# Side-chain swaps in an antibody against a staphylococcal regulator

An asparagine in a loop, flanked by histidines, aromatic rings and glutamates, marks this site on a helix-turn-helix transcriptional regulator from Staphylococcus.

Target: MDILINLRKRHELTLKQLKDELNKISDLSFDEKRLWQFEKGEKNPTEIEAEVLGHYFNLPYEEFIYFN

Starting antibody Fv: VH: QVQLVESGGGVVRPGRSLRLSCAASGFTLSNYNMNWVRQAPGKGLEWVAYISYDGSSQYYRDSVKGRFTISRDDSKNTLYLQMNSLRTEDTAVYYCAREGGDGSGPPQPRQGFDVWGLGTTVTVSS VL: DIVMTQSPLSLSVTPGEPASISCRSSQSLNKVLKYGPLDWYLQKPGHSPQLLIYLASKRASGVPDRFSGSGSGTEYTLKISRVEAEDVGVYYCMQGLRIPYTFGQGTKLEIK

Backbone model:
């Protein structure tokens, strides 16, 4: 998903740094491979993962969720 | 000084349109997500609409969807709410509100609605 | 929609005494988040709302330390350790987890 790539780059974060930040604010265990898969469109965030992404980036979680 | 000032409110009959403006000063609007919140006379606060910092996403409460349009003109540092097909239940004071941040722009930690405008009154009556 | 329910809806407090306002959400605001996106706002008579607390417990800039927020899951509390005359107004909680963002009904605080 292009929104996630653009947000991460705007923050000047590596995938490792983003993973570490997301895991600081949640009980989830994001890893770099899964975040990379989101960016490439190979996997979609779950609803709960989208909530964490939305919270971190200060955007509605709907920005990170696909229905269907 | 950080400030939001709404304008464009008024008294109109049902079915008419109004365009609200929210002029931002003391900060760069394009660094923030923005919202409209309204308050009917003697009632509580009600969220109305959201627009992302880059204008790419907009969300609306169901009761205004299809009638209201939130927009931003970052070159004028101004937020807008176009209100079409107004109904009596749209009568309220309308506030624009900034989602909080440190001024470096999204993404940033969520800090609630940290700056509110002064409000502009919309009255829809027959 | 996430429904936010405040209690009490009105309270009357002697100056210098503590006050406590509760807010319940119809679903957890932090199932996996460490801090729920729960805000508290004060609207003084004739004024725009102002942010007091965000992320359930963090004070906004310029907010006195007599205001504190706590809670998680579905239950949140705003406390004022010593009420002052300037604290009069209506207090609202708001959830920022899901669109539509939703407010509680408000709690009117008055001085005895």
């Amino acid at each position: 998903m292009d929104i996630l790539i653009n947000l991460r780059k705007r923050h000047e974060l590596t995938l490792k740094q983003l993973k570490d930040e997301l895991n600081k604010i949640s009980d989830l265990s994001f890893d770099e491979k899964r975040l990379w898969q989101f960016e490439k469109g190979e996997k979609n965030p779950t609803e709960i993962e989208a909530e964490v992404l939305g919270h971190y980036f200060n955007l509605p979680y709907e920005e990170f969720i696909y229905f269907n | 000084q950080v400030q939001l000032v709404e304008s464009g409110g008024g008294v109109v009959r049902p079915g008419r349109s109004l365009r609200l403006s929210c002029a931002a000063s003391g900060f760069t609007l394009s660094n923030y997500n923005m919202n409209w919140v309204r308050q009917a006379p003697g009632k509580g606060l009600e969220w109305v609409a959201y627009i992302s910092y880059d204008g790419s996403s907009q969300y609306y409460r169901d009761s205004v969807k299809g009638r209201f349009t939130i927009s931003r003109d970052d070159s004028k540092n101004t937020l807008y709410l176009q209100m079409n097909s107004l109904r009596t239940e749209d009568t309220a004071v309308y506030y624009c509100a900034r989602e909080g941040g440190d001024g470096s722009g999204p993404p940033q930690p969520r800090q609630g609605f940290d700056v509110w405008g002064l409000g502009t009154t919309v009255t829809v009556s027959s | 929609d996430i429904v936010m329910t405040q209690s009490p809806l009105s309270l009357s407090v002697t100056p210098g005494e503590p006050a406590s306002i509760s807010c319940r959400s119809s679903q957890s605001l932090n199932k996996v988040l460490k801090y729920g996106p729960l805000d508290w706002y004060l609207q003084k008579p004739g004024h725009s709302p102002q942010l007091l607390i965000y992320l359930a417990s963090k004070r906004a800039s310029g907010v006195p330390d007599r205001f504190s927020g706590s809670g998680s899951g579905t239950e949140y509390t705003l406390k004022i350790s010593r009420v002052e005359a300037e604290d009069v107004g209506v207090y609202y909680c708001m959830q920022g987890l899901r669109i539509p963002y939703t407010f509680g009904q408000g709690t009117k605080l008055e001085i005895k």

All structures and binding effects here are computed, not measured. Binder residues carry VH or VL and are numbered sequentially along each chain; unprefixed residues are the target's. Each variant is built on the template, the best design so far.

## VL Val32Glu

Q: Does VL Val32Glu push predicted affinity up or down?

A: Down. VL Val32 nestles against Leu28 and Ile48 and shares a backbone hydrogen bond with Asp27. The variant has no reliable placement, plausibly because a carboxylate suits this greasy patch poorly.

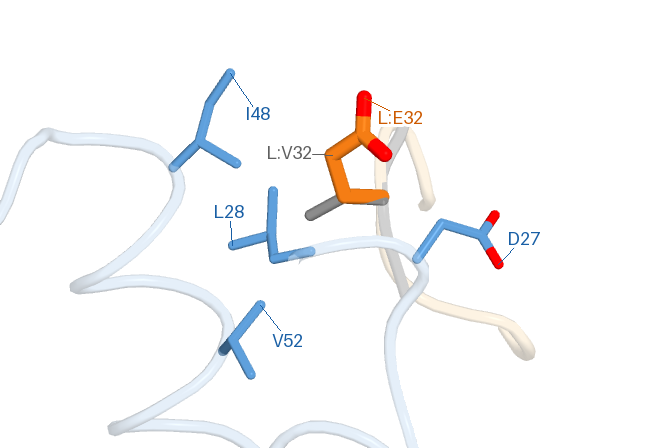
VL Val32Glu near Asp27, Leu28 and Ile48, with the old side chain gray, the new orange and target residues blue. Each close-up shows one of several predicted models, with close polar atoms joined by dashes; the text goes by what most predictions agree on, which may be fewer bonds.

## VL Arg98Leu

Q: Does VL Arg98Leu give the target a stronger predicted partner?

A: No, a weaker one. The arginine forms salt bridges with Glu47 and Glu51 and leans on Tyr61. Leucine offers no polar substitute, which may explain why the variant docks uncertainly.

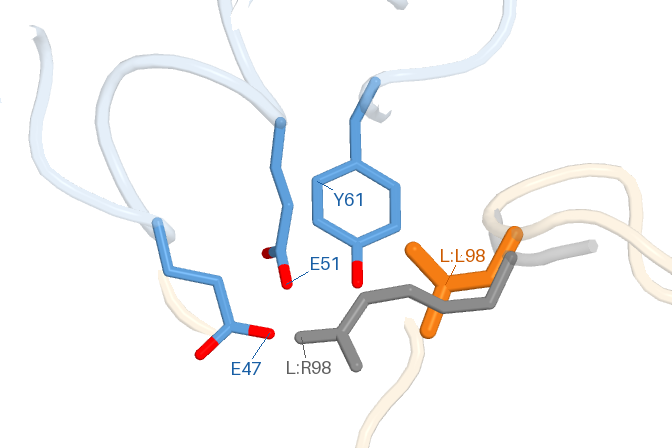
VL Arg98Leu with Glu47, Glu51 and Tyr61.

## VH Tyr50Leu and VL Leu55Thr

Q: Do VH Tyr50Leu and VL Leu55Thr strengthen modelled binding?

A: No, it stays about the same. Leucine rests on Pro60 as tyrosine does, suggesting that the ring is dispensable, and either residue at VL 55 only grazes His55. Neither swap is kept.

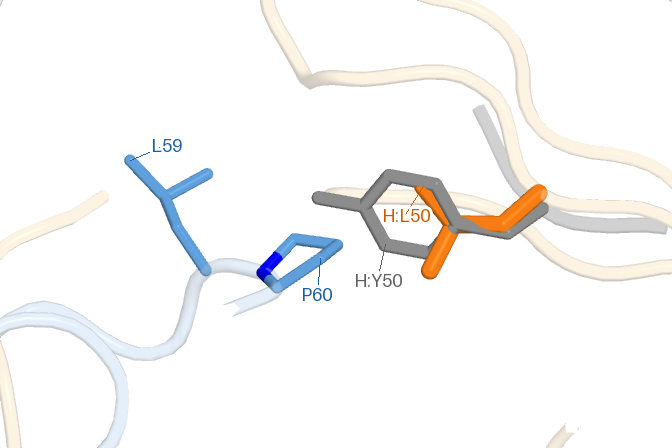
VH Tyr50Leu with Leu59 and Pro60.

## VH Gly103Phe and VL Arg98Glu

Q: Is binding expected to be better or worse after VH Gly103Phe and VL Arg98Glu?

A: Far better, and both enter the template. In CDR-H3, where glycine has no lasting contact, phenylalanine covers Asn58 and Leu59 while its backbone hydrogen-bonds to Arg10.

VL Glu98 gives up the arginine's salt bridges and sits near the like-charged Glu47, but hydrogen-bonds to Tyr61, and VL Lys31 now pairs with Glu51. Added burial and rearranged polar contacts may both help; their shares cannot be separated.

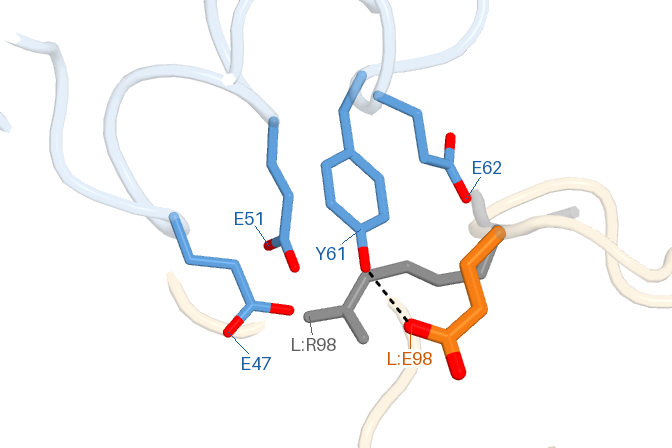
VL Arg98Glu with Glu47, Glu51 and Tyr61.

## VH Gly105Lys and VL Pro37Lys

Q: Does the variant with VH Gly105Lys and VL Pro37Lys gain or lose predicted affinity?

A: It gains greatly and becomes the template. VH 105 only brushes His11 either way, whereas VL Lys37 lies against His55, which proline does not reach. VL Lys34 loses its backbone bond to Ile25.

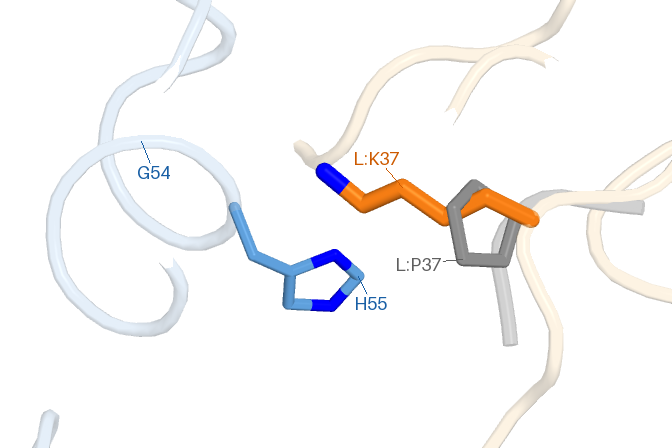
VL Pro37Lys with Gly54 and His55.

## VH Tyr59Ser and VL Ile99Tyr

Q: Do VH Tyr59Ser and VL Ile99Tyr leave computed binding better or worse than the template's?

A: Far worse, with no dependable docking. VH Tyr59 spans Pro60, Glu62 and Glu63, hydrogen-bonding to the last, and VL Ile99 holds Glu62. Serine may be too small, or the new tyrosine too bulky.

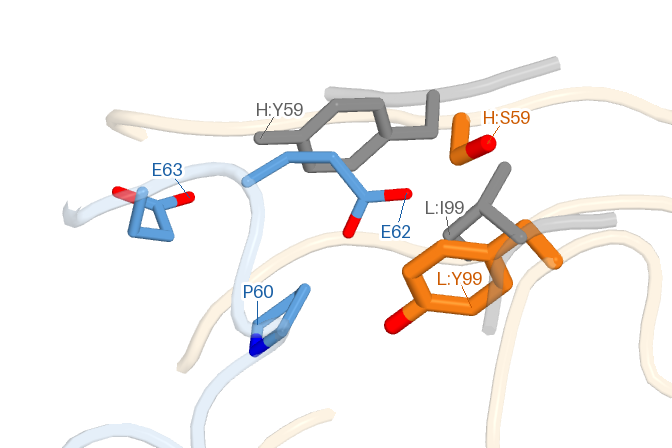
VH Tyr59Ser and VL Ile99Tyr with Pro60, Glu62 and Glu63.

## VL Lys37Pro

Q: Which way does VL Lys37Pro move predicted affinity?

A: Down. Restoring proline removes the His55 contact, although VL Lys34 regains its bond to Ile25. This lone reversal isolates a benefit from VL Lys37, probably its reach to the histidine ring.

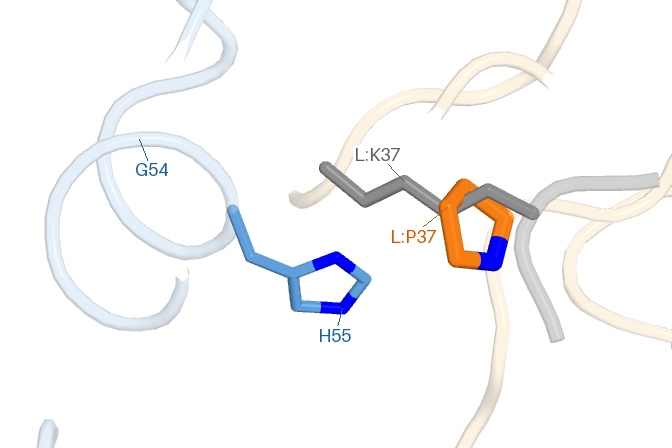
VL Lys37Pro with Gly54 and His55.

## VH Glu99Ser and VH Gln108Tyr

Q: Do VH Glu99Ser and VH Gln108Tyr make a stronger modelled partner?

A: No, a much weaker one. Serine loses a faint touch on Asn58. Where glutamine skims the surface, tyrosine hydrogen-bonds to His11 and presses on Phe57 and Asn58. These richer contacts do not explain the decline.

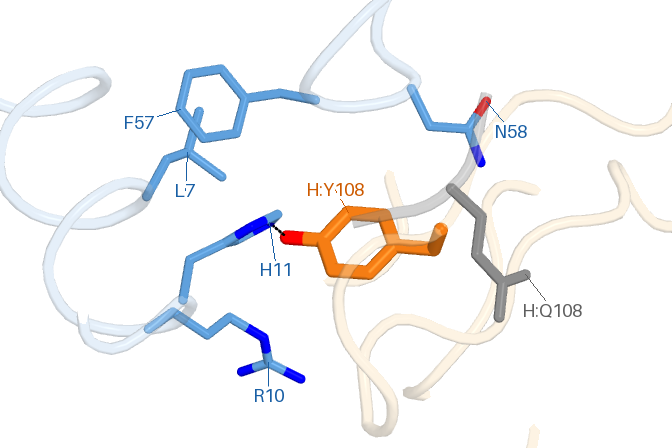
VH Gln108Tyr with His11, Phe57 and Asn58.

## VH Phe103Leu and VL Leu55Asp

Q: Do VH Phe103Leu and VL Leu55Asp strengthen predicted binding?

A: No, it weakens sharply, and the complex cannot be placed reliably. Leucine may cover Asn58 and Leu59 less well than the ring, while aspartate puts charge where VL Leu55 now meets His55. Either could be responsible.

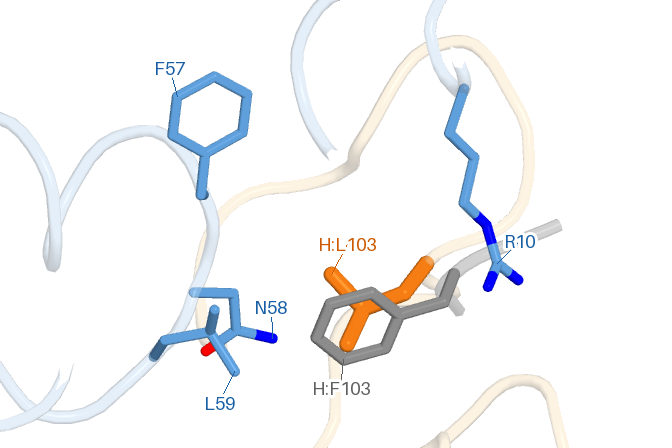
VH Phe103Leu with Arg10, Asn58 and Leu59.

## VH Pro107Arg and VL Leu97Ile

Q: Would modelled binding be better or worse after VH Pro107Arg and VL Leu97Ile?

A: Far worse, with no trustworthy arrangement. VH Pro107 fits against His11 and Tyr56, and VL Leu97 just reaches Tyr61. Losing proline might loosen CDR-H3, though isoleucine's branching could also matter.

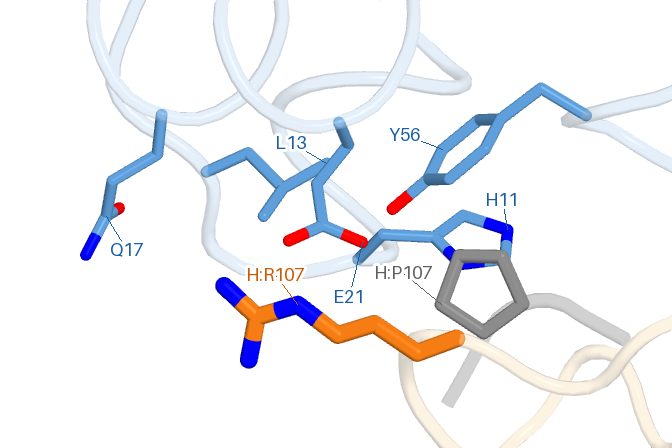
VH Pro107Arg with His11, Glu21 and Tyr56.

## VH Gly100Asn and VH Pro109His

Q: With VH Gly100Asn and VH Pro109His, does the binder gain or lose computed affinity?

A: It loses affinity. VH 100 keeps its backbone bond to Asn58, and histidine adds Tyr56 to proline's His55 contact. The cost may lie elsewhere: VH Tyr53 stops resting on Arg10, and VL Glu98 nears the like-charged Glu51.

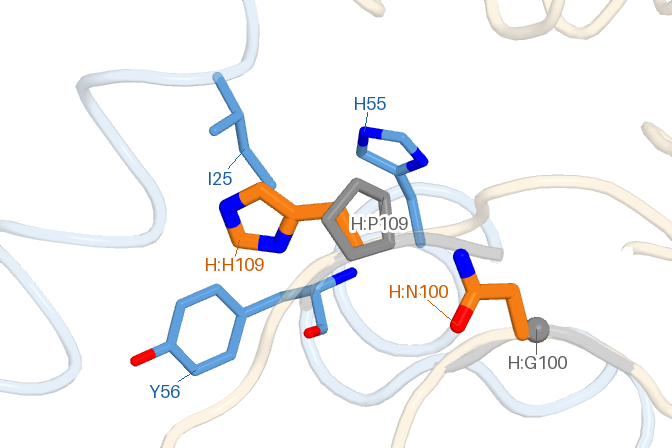
VH Pro109His and VH Gly100Asn with His55 and Tyr56.

## VL Leu97Phe

Q: Does VL Leu97Phe leave predicted binding better or worse?

A: Better, and the swap joins the template. Leucine hardly reaches Tyr61, while phenylalanine lies against both Tyr61 and Glu51, apparently filling spare room beside CDR-L3. The backbones of VL Lys31 and VL Val32 gain hydrogen bonds to Glu51, and the valine's bond to Asp27 goes.

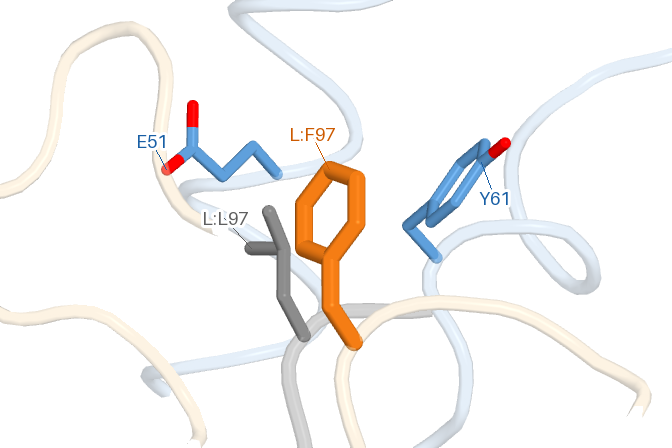
VL Leu97Phe with Glu51 and Tyr61.

## VH Gly101Lys and VL Lys31Arg

Q: Do VH Gly101Lys and VL Lys31Arg push expected affinity up or down?

A: Far down. Arginine pairs with Glu51 as well as Glu47 but gives up Ile48. VH Lys101 presses on Asn58, which glycine only grazes, while VH Gly100 loses its bond there and VH Pro109 leaves His55. Added bulk may displace CDR-H3.

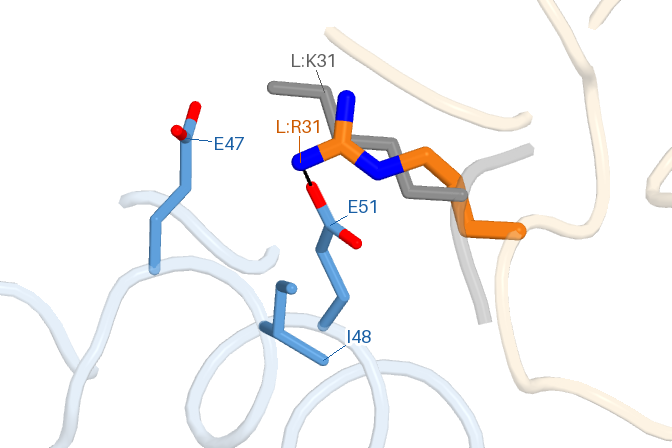
VL Lys31Arg with Glu47, Ile48 and Glu51.

## VH Tyr50Met and VH Gly101Trp

Q: Do VH Tyr50Met and VH Gly101Trp give the target a stronger predicted partner?

A: No, a far weaker one. Methionine keeps the Pro60 contact, and tryptophan spreads over His11, Phe57 and Asn58. Yet VH Gly100 and VH Pro109 lose the same contacts as before, again suggesting crowding at VH 101.

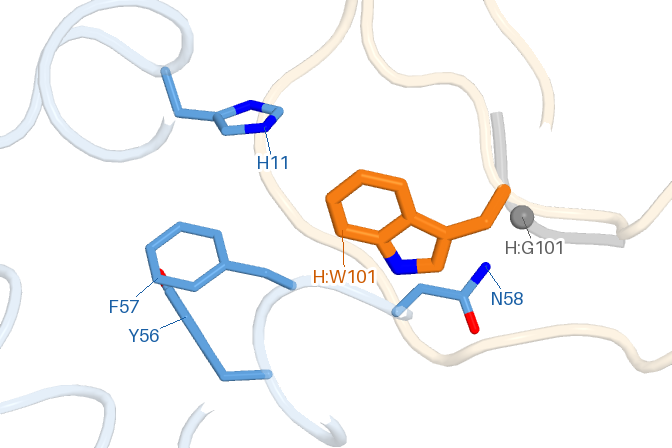
VH Gly101Trp with His11, Phe57 and Asn58.

## VL Leu33Lys and VL Leu55Arg

Q: Do VL Leu33Lys and VL Leu55Arg strengthen computed binding?

A: No, it gets weaker. Both leucines sit against His55, and VL Leu33 also holds Glu51. Lysine makes no lasting contact and arginine merely brushes His55, so compact nonpolar side chains seem to suit these spots.

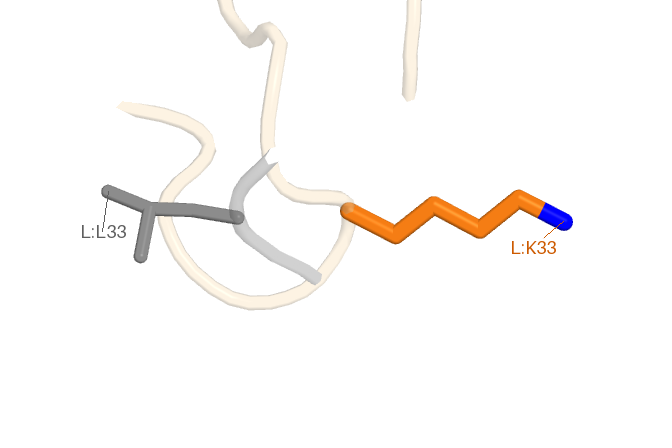
VL Leu33Lys, with the old binder laid onto the new pose and no target residue close enough to draw.

## VH Ser57Thr and VL Val32Pro

Q: Is binding predicted to be better or worse after VH Ser57Thr and VL Val32Pro?

A: Worse. Threonine preserves the hydrogen bond to Glu63. Proline, lacking a backbone NH, loses valine's bond to Glu51 and also leaves Leu28. Both its neighbours lose their backbone bonds to Glu51, suggesting that CDR-L1 shifts.

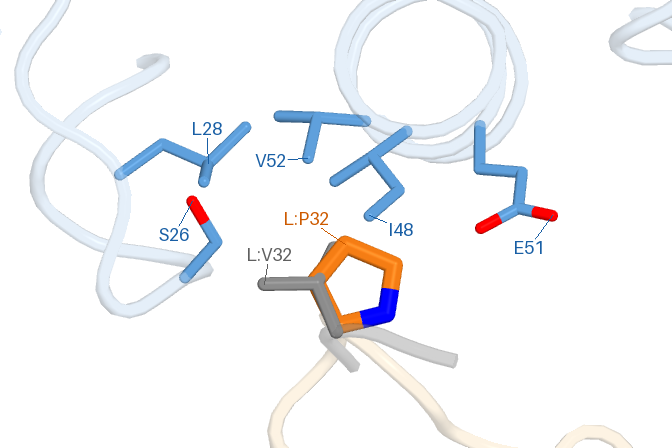
VL Val32Pro with Leu28, Ile48 and Glu51.

## VH Tyr59Ala and VH Gln108Phe

Q: Does the variant with VH Tyr59Ala and VH Gln108Phe gain or lose modelled affinity?

A: It loses heavily. Alanine abandons Pro60 and Glu63. Phenylalanine replaces glutamine's light touch with contact on His11, Tyr56 and Phe57, but other CDR-H3 contacts with Arg10, His11 and His55 disappear. Either swap could account for the loss.

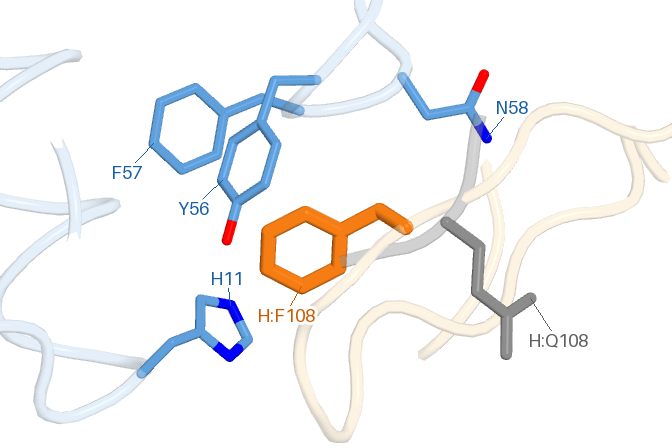
VH Gln108Phe with His11, Tyr56 and Phe57.

## What this target wants

The best design carries VH Gly103Phe, VH Gly105Lys, VL Pro37Lys, VL Leu97Phe and VL Arg98Glu. It is predicted to bind far better than the start, through a confidently modelled interface.

Final design: VH: QVQLVESGGGVVRPGRSLRLSCAASGFTLSNYNMNWVRQAPGKGLEWVAYISYDGSSQYYRDSVKGRFTISRDDSKNTLYLQMNSLRTEDTAVYYCAREGGDFSKPPQPRQGFDVWGLGTTVTVSS VL: DIVMTQSPLSLSVTPGEPASISCRSSQSLNKVLKYGKLDWYLQKPGHSPQLLIYLASKRASGVPDRFSGSGSGTEYTLKISRVEAEDVGVYYCMQGFEIPYTFGQGTKLEIK

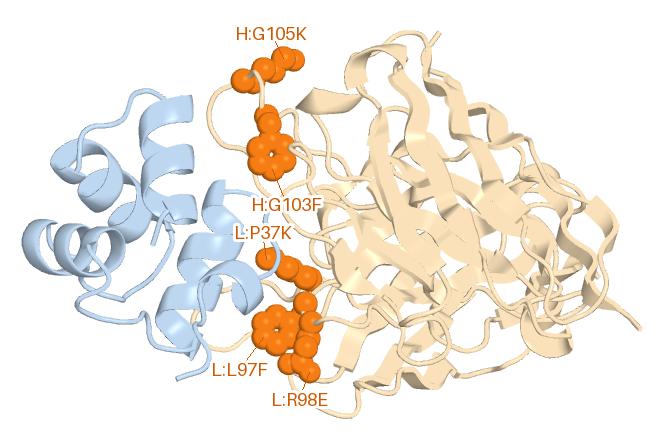
The final complex, target pale blue and binder pale orange, with side chains that differ from the start as orange spheres.

The predictions favor aromatic rings at VH 103 over Asn58 and Leu59 and at VL 97 beside Glu51 and Tyr61, with VH Tyr59 spanning Pro60 and Glu63. Around His55 they favor VL Lys37, VL Leu33, VL Leu55 and VH Pro109. VL Lys31 answers Glu47, VL Val32 covers Leu28 and Ile48, and VL Glu98 hydrogen-bonds to Tyr61. Of the retained swaps, only those at VL 37 and VL 97 have support in isolation.

The predictions disfavor glutamate or proline at VL 32, charges replacing the leucines beside His55, and added bulk at VH 101 or VH 108, though most of this evidence comes from paired swaps. Extra side-chain contact appears a poor trade when it costs the backbone hydrogen bonds to Asn58, Glu51 or Arg10.